# A nanobody mutant series against phosphopantetheine adenylyltransferase

The target is phosphopantetheine adenylyltransferase from Ruegeria pomeroyi.

Target sequence: MRVALYPGTFDPITLGHVDIIRRAAALVDKLVIGVAINRDKGPLFTLEERVAMIEAECAALSAETGTEIVAHPFENLLIDCARDVGAQIIVRGLRAVADFEYEFQMVGMNRALDDSVETVFLMADARRQAIASKLVKEIARLGGDVSKFVPPRVNDALKERLGRA

Starting nanobody, numbered sequentially rather than by an antibody scheme: DVQLVESGGGLVQPGGSLRLSCAASGFTLSKYLLGWFRQAPGKEREFIGAIVAERGNTFYAVSVKGRFTISRDNSKNTLYLQMNSLRPEDTAVYYCAAATFSIGDFDDGNSYWGQGTLVTVSS

This is the structural model for those sequences.
Amino acid sequence: MRVALYPGTFDPITLGHVDIIRRAAALVDKLVIGVAINRDKGPLFTLEERVAMIEAECAALSAETGTEIVAHPFENLLIDCARDVGAQIIVRGLRAVADFEYEFQMVGMNRALDDSVETVFLMADARRQAIASKLVKEIARLGGDVSKFVPPRVNDALKERLGRA
Amino acid sequence: DVQLVESGGGLVQPGGSLRLSCAASGFTLSKYLLGWFRQAPGKEREFIGAIVAERGNTFYAVSVKGRFTISRDNSKNTLYLQMNSLRPEDTAVYYCAAATFSIGDFDDGNSYWGQGTLVTVSS
Repeated sequence: MRVALYPGTFDPITLGHVDIIRRAAALVDKLVIGVAINRDKGPLFTLEERVAMIEAECAALSAETGTEIVAHPFENLLIDCARDVGAQIIVRGLRAVADFEYEFQMVGMNRALDDSVETVFLMADARRQAIASKLVKEIARLGGDVSKFVPPRVNDALKERLGRA
Repeated sequence: DVQLVESGGGLVQPGGSLRLSCAASGFTLSKYLLGWFRQAPGKEREFIGAIVAERGNTFYAVSVKGRFTISRDNSKNTLYLQMNSLRPEDTAVYYCAAATFSIGDFDDGNSYWGQGTLVTVSS
């Protein structure tokens, strides 16, 4: 059985992430969404909140694709997380060509640590614009409308958390 | 507070050596992928190399392989960069970073960055 790991902080999950999840789910039998705990960085949403947001999207996507999609919090090295969940594939999204050289070096490092795990890149759909969660939060803090970039419940959560300053 | 602080930069002659330090406070380096980057004036930030802090495995960009060595001391919560055979083109601000590989780069919201230390290689 093919198991893939798609890691990120997802603070919050965006429609760009959802697109990558949908496309990755079509390639494997099980997709694990690795949710970086990130205790030391102080994310906008708690781990529990981020997992709940992800699980809502995963339920719909699992029904759509027929693929088992689960969330898995982690705080260890990515390659060790892949072992923990039985993943043979790490999925990464590429938002910009400028990131590819860096990503290539990181793949080399992970292969030196464990050459049984392959990394697969999925290019962000240009029509959806791969908007980083950091930028989504910045726009929302300034009162901008981010509804086109995030799922509806994430949009509501951003308004609640960042509205009424 | 979580901080990475670089030190050890300065002026050095071509062919010389310098050792940079990156001290972490507020978190444990041994849990992270640790990296060194540099940015020369007018250029994009360049990846130099990384070390898996727990295990000691190292990786280097081609531009510095054989001249630079990355190490760490987990008991002192400190990352090091030993730079030998320095050239004028090594002149840059050097940054340390700590991240998981999971989110694709050190520049994601999951990474910590230092403020940078200037290295100038000139006669």

All structures and effects on binding described here are computed, and none has been measured.

## The first half of CDR3

The binder mutation F101Y is predicted to be neutral. In the starting design, this CDR3 phenylalanine rests against target L78, whereas the tyrosine, with its added hydroxyl, lies against the neighboring L77 in a shifted pose. Binder K31 gains a salt bridge to target D40, while binder Y32 and Y112 lose their hydrogen bonds to that residue. These changes may roughly cancel, and the starting design remains the parent, the best design so far.

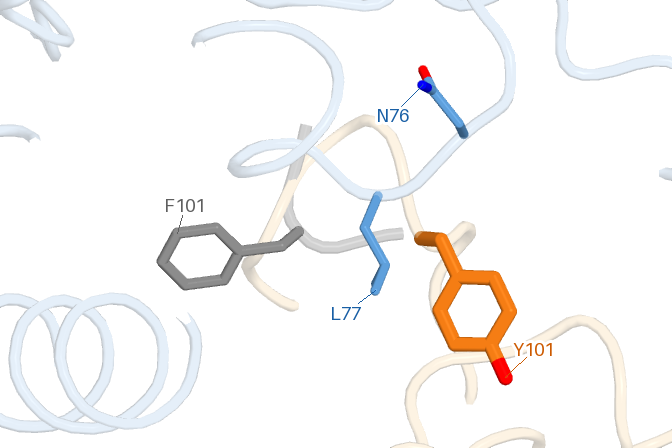
F101Y beside target N76 and L77, with the old side chain in gray, the new one in orange and target residues in blue. These views use one predicted model apiece and draw its polar contacts as dashes; the text goes by what most predictions agree on, which may be fewer bonds.

A slight predicted gain follows from I103L, also in CDR3. The isoleucine only grazes target P7 and R92, and the leucine has no consistent partner on the target. The pose moves, and binder Y112 loses a hydrogen bond to the backbone of target K41, so the contacts do not explain the improvement. This mutant becomes the parent.

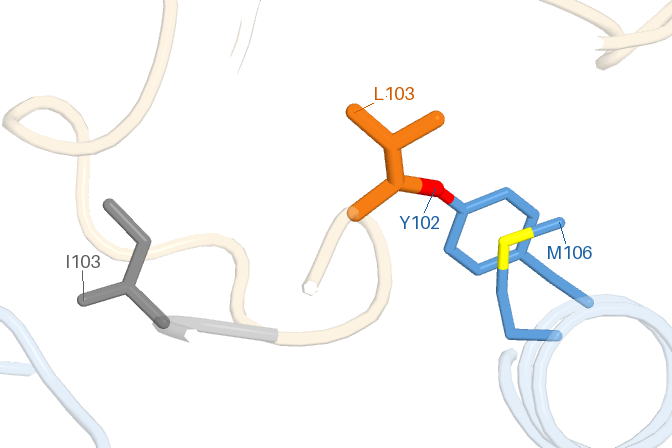
I103L, shown with target Y102 and M106.

Combining N57L in CDR2 with the reversion L103I is computed to be unfavorable. In the parent, binder N57 lies against target L113, but the mutant cannot be placed reliably on the target, so its contacts are unknown. Undoing the previous small gain may contribute, although the loss cannot be divided between the two mutations. Neither is kept.

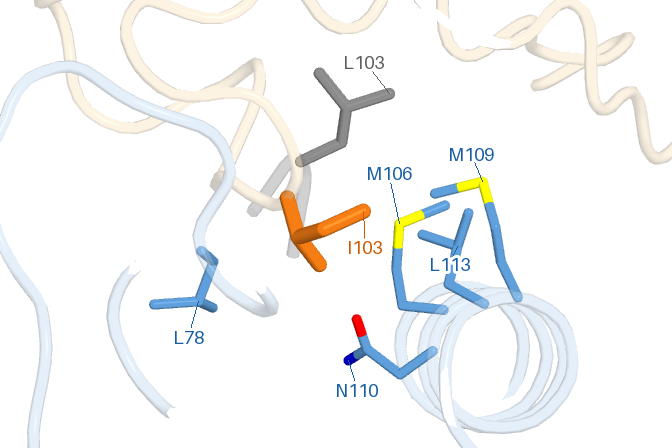
L103I in the double mutant, shown with target L78, M106, M109, N110 and L113.

Predicted affinity is essentially unchanged by D105L. The binder's aspartate has only marginal contact with target R92, while the leucine settles against Y102 and M106 on a target helix. As the pose adjusts, binder F47 loses contact with that methionine, and binder S111 loses its backbone hydrogen bond to target K41. The new hydrophobic packing may therefore be offset elsewhere, and the parent retains D105.

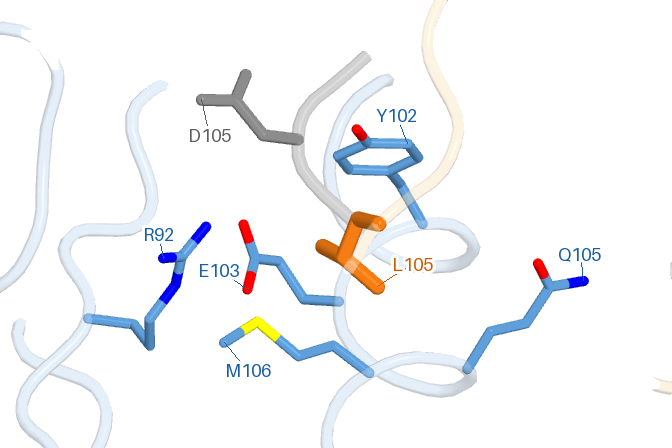
D105L among target R92, Y102, E103, Q105 and M106.

The L103F mutant is predicted to be neutral. Unlike the leucine, the larger aromatic side chain reaches a broad target surface formed by L78, R92, M106, M109 and N110. The binder also repositions, and its V52 trades target L113 for L77. More contact at one residue evidently need not improve the interface as a whole, and L103 stays.

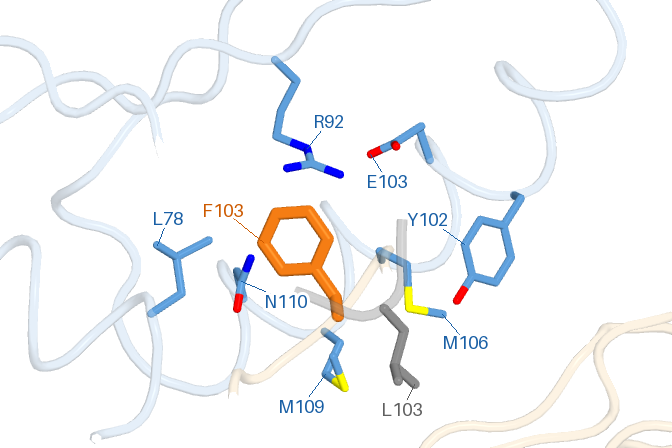
L103F with nearby target residues, including L78, R92, M106, M109 and N110.

Together, G104F and D105E are predicted to be beneficial. The binder's glycine only brushes target M106, whereas the phenylalanine nestles against target L77, L78, M109, N110 and L113 and makes a backbone hydrogen bond to R92. The glutamate, one methylene longer than aspartate, forms a salt bridge with target R92, although it also approaches the like charge of target E103. Nearby, binder S102 gains a hydrogen bond to the backbone of target N76. Covering a largely hydrophobic patch and reaching the arginine are both plausible contributions, but neither mutation is tested alone. Both are carried forward.

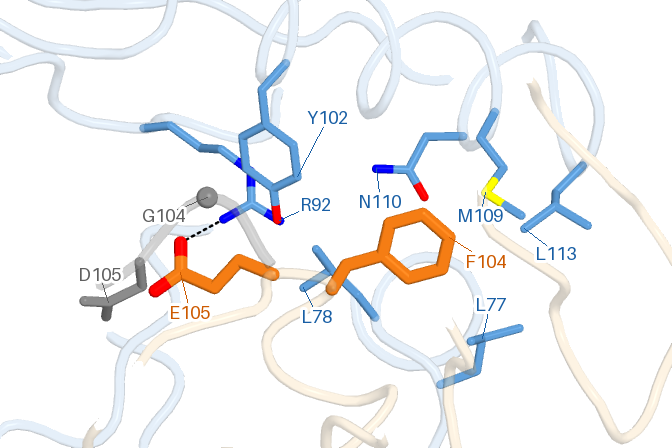
G104F and D105E with target L77, L78, R92, Y102, M109, N110 and L113.

## The target loops around T9 and D40

Predicted affinity falls with the binder mutation N110S in CDR3. The asparagine forms a hydrogen bond with target T9, while the serine makes only glancing contact with T9, N38 and K41. The pose shifts as well, and binder R55 and F101 both lose their packing against target L77. Serine is probably too short to preserve the polar contact, and the parent keeps its asparagine.

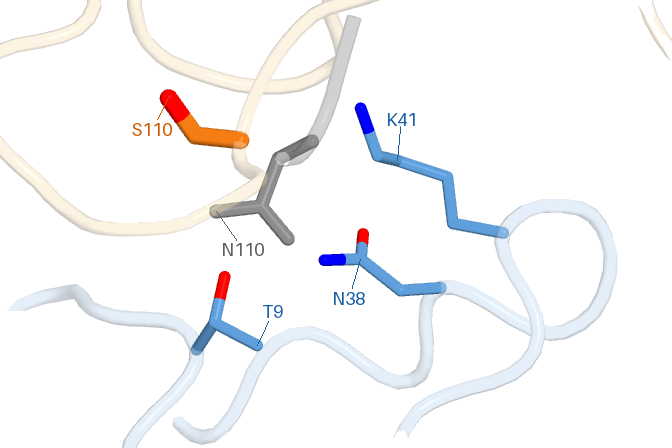
Binder N110S beside target T9, N38 and K41.

In CDR1, Y32K is predicted to be slightly helpful. The tyrosine's hydrogen bond to target D40 gives way to a salt bridge from the lysine, suggesting that a positive charge suits this acidic loop residue. In the accompanying shift, binder F27 gains contact with D40, but binder F101 loses its packing against target L77 and its backbone hydrogen bond with L78, which may limit the benefit. K32 enters the parent.

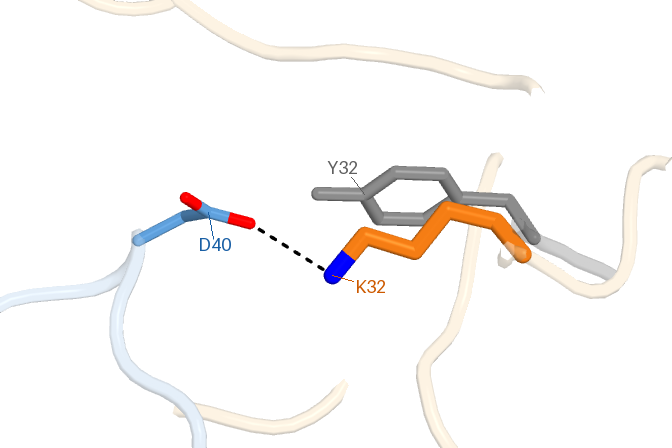
Y32K next to target D40.

## CDR3 and the target helices

F104L is predicted to be deleterious. In the current parent's pose, binder F104 lies against target Y102 and M106, a different placement from the one it first adopted. The leucine keeps contact with Y102 and adds a backbone hydrogen bond to it, but exchanges M106 for the target's acidic D99 and E103. Binder F59 also loses target A112 and L113. A smaller hydrophobic side chain beside carboxylates is plausibly a poorer match than an aromatic ring beside methionine. F104 is retained.

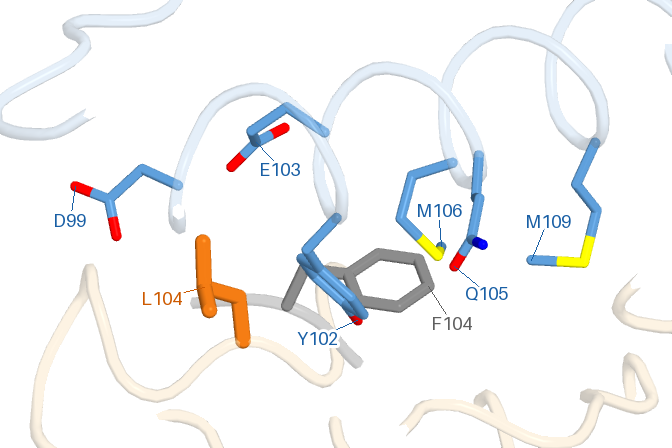
F104L with target D99, Y102, E103, Q105, M106 and M109.

The G109L mutation brings neither a predicted gain nor a loss. The binder's glycine makes a backbone hydrogen bond to target N38. With leucine, the backbone bonds instead to target K41 and K134, and the residue also leans against K134. Elsewhere in the shifted pose, contacts are exchanged, with binder K32 replacing F27 in packing against target D40. The site appears to accommodate bulk without rewarding it, and the glycine stays.

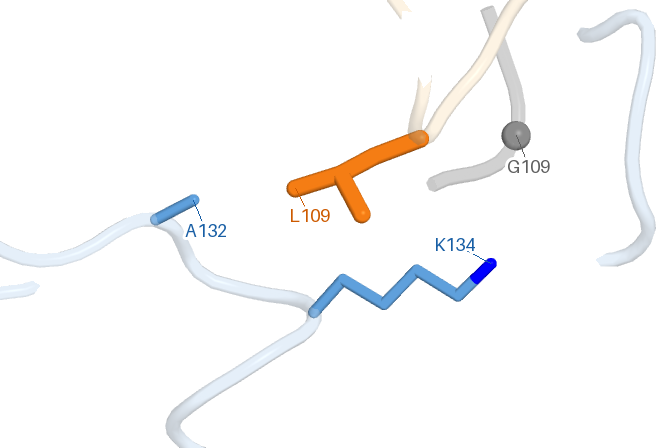
G109L near target A132 and K134.

At the adjacent binder position, D108H is predicted to be harmless but of no benefit. Both side chains rest against target K134, and the histidine adds a hydrogen bond to it as the pose shifts. Removing a negative charge near a lysine could offset that bond, although the parent shows no salt bridge there. The mutation is not adopted.

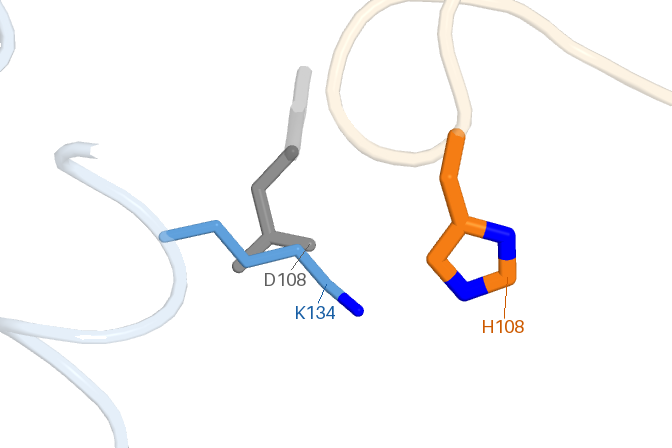
D108H next to target K134.

## CDR2 and CDR3 along the target segment F74 to D80

R55S, in CDR2, gives a predicted loss. The binder's arginine both lies against target L77 and forms a salt bridge with target D80, despite the nearby positive charge of target R83. Serine maintains no contact with the target, and binder N57 also loses its hold on target L113. The short, neutral side chain probably cannot replace either of the arginine's roles, so the parent is unchanged.

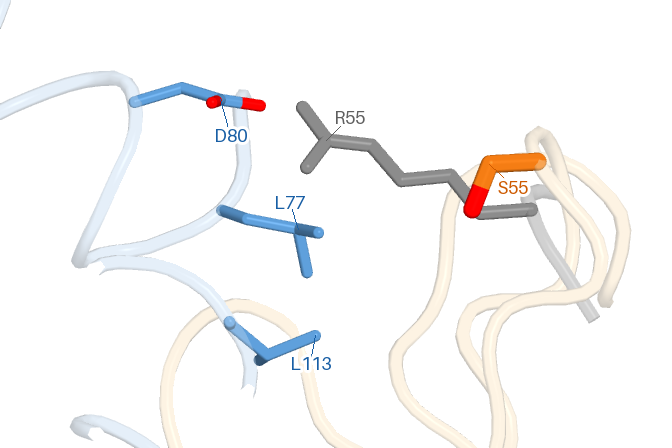
R55S with target L77, D80 and L113.

The R55K mutant is computed to be unfavorable as well. Lysine preserves the charge, yet in the shifted pose it lies against target L113 and engages neither D80 nor L77. Taken with the serine result, this suggests that positive charge alone is insufficient, and that arginine's reach and flat guanidinium group allow it to pack and pair at once. R55 is kept.

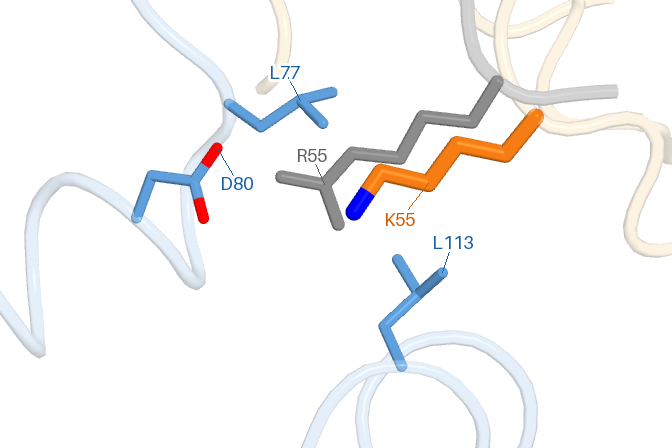
R55K with target L77, D80 and L113.

When F101Y is made in the current parent, predicted affinity rises. Here the phenylalanine sits among target P7, G8, A36, F74 and L78, while the tyrosine moves to N76 and L77. In the new pose, binder S102 contacts target F74 and gains a hydrogen bond to the backbone of E75, and binder L103 occupies the target surface at P7, G8 and A36. The same mutation was predicted to be neutral in the starting design, so its benefit probably depends on the intervening mutations, which may let the loop rearrange productively. This mutant becomes the parent.

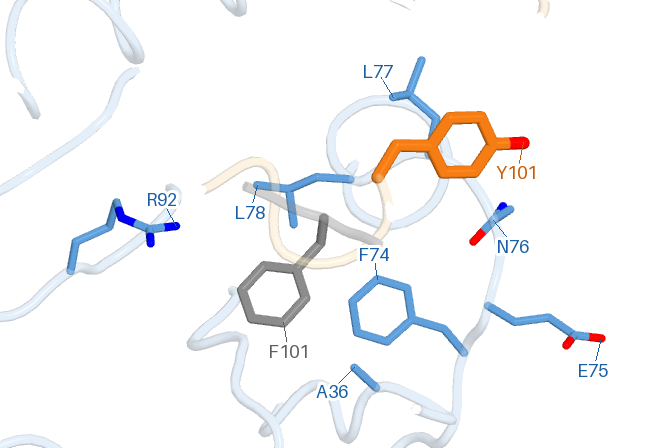
F101Y with target A36, F74, E75, N76, L77, L78 and R92.

## The complete interface

The best design carries Y32K, F101Y, I103L, G104F and D105E. It shows a large predicted gain over the starting nanobody, and its interface is modelled with moderate confidence.

Final sequence: DVQLVESGGGLVQPGGSLRLSCAASGFTLSKKLLGWFRQAPGKEREFIGAIVAERGNTFYAVSVKGRFTISRDNSKNTLYLQMNSLRPEDTAVYYCAAATYSLFEFDDGNSYWGQGTLVTVSS

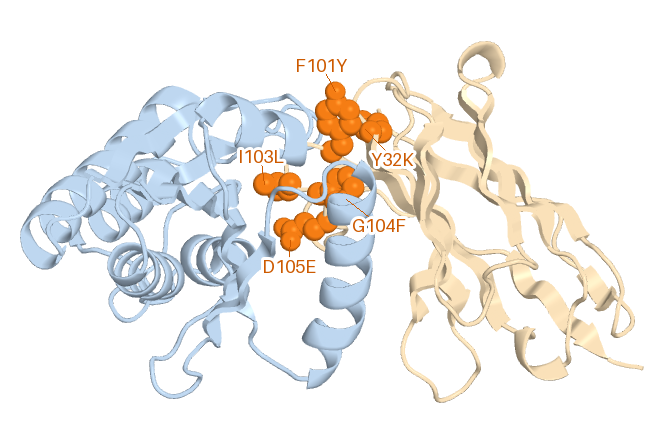
The whole final complex, with the target in pale blue, the binder in pale orange and side chains that differ from the start as orange spheres.

The predictions favor a binder that covers the target's hydrophobic surface around L77, L78, M109 and L113. In the final model, an aromatic residue at binder position 104 spans this patch, supported by F47, A50, N57 and F59, while binder F37 and F106 contact target Y102. Tyrosine is preferred at binder position 101 once the other mutations are present. At position 103, leucine has a slight edge over isoleucine, and phenylalanine adds nothing.

Around this core, the favored binder side chains are charged and long enough to reach a partner: lysine at 32 for target D40, arginine at 55 for target D80, and glutamate at 105 for target R92, the last supported only in combination with F104. Binder G109, S111 and Y112 add hydrogen bonds to the target loop at D40 and K41.

The predictions argue against serine or lysine at binder position 55, leucine at 104, serine at 110, and the pairing of N57L with L103I. They offer no reward for leucine at 105 or 109, or histidine at 108, where new local contacts come with losses elsewhere in the interface.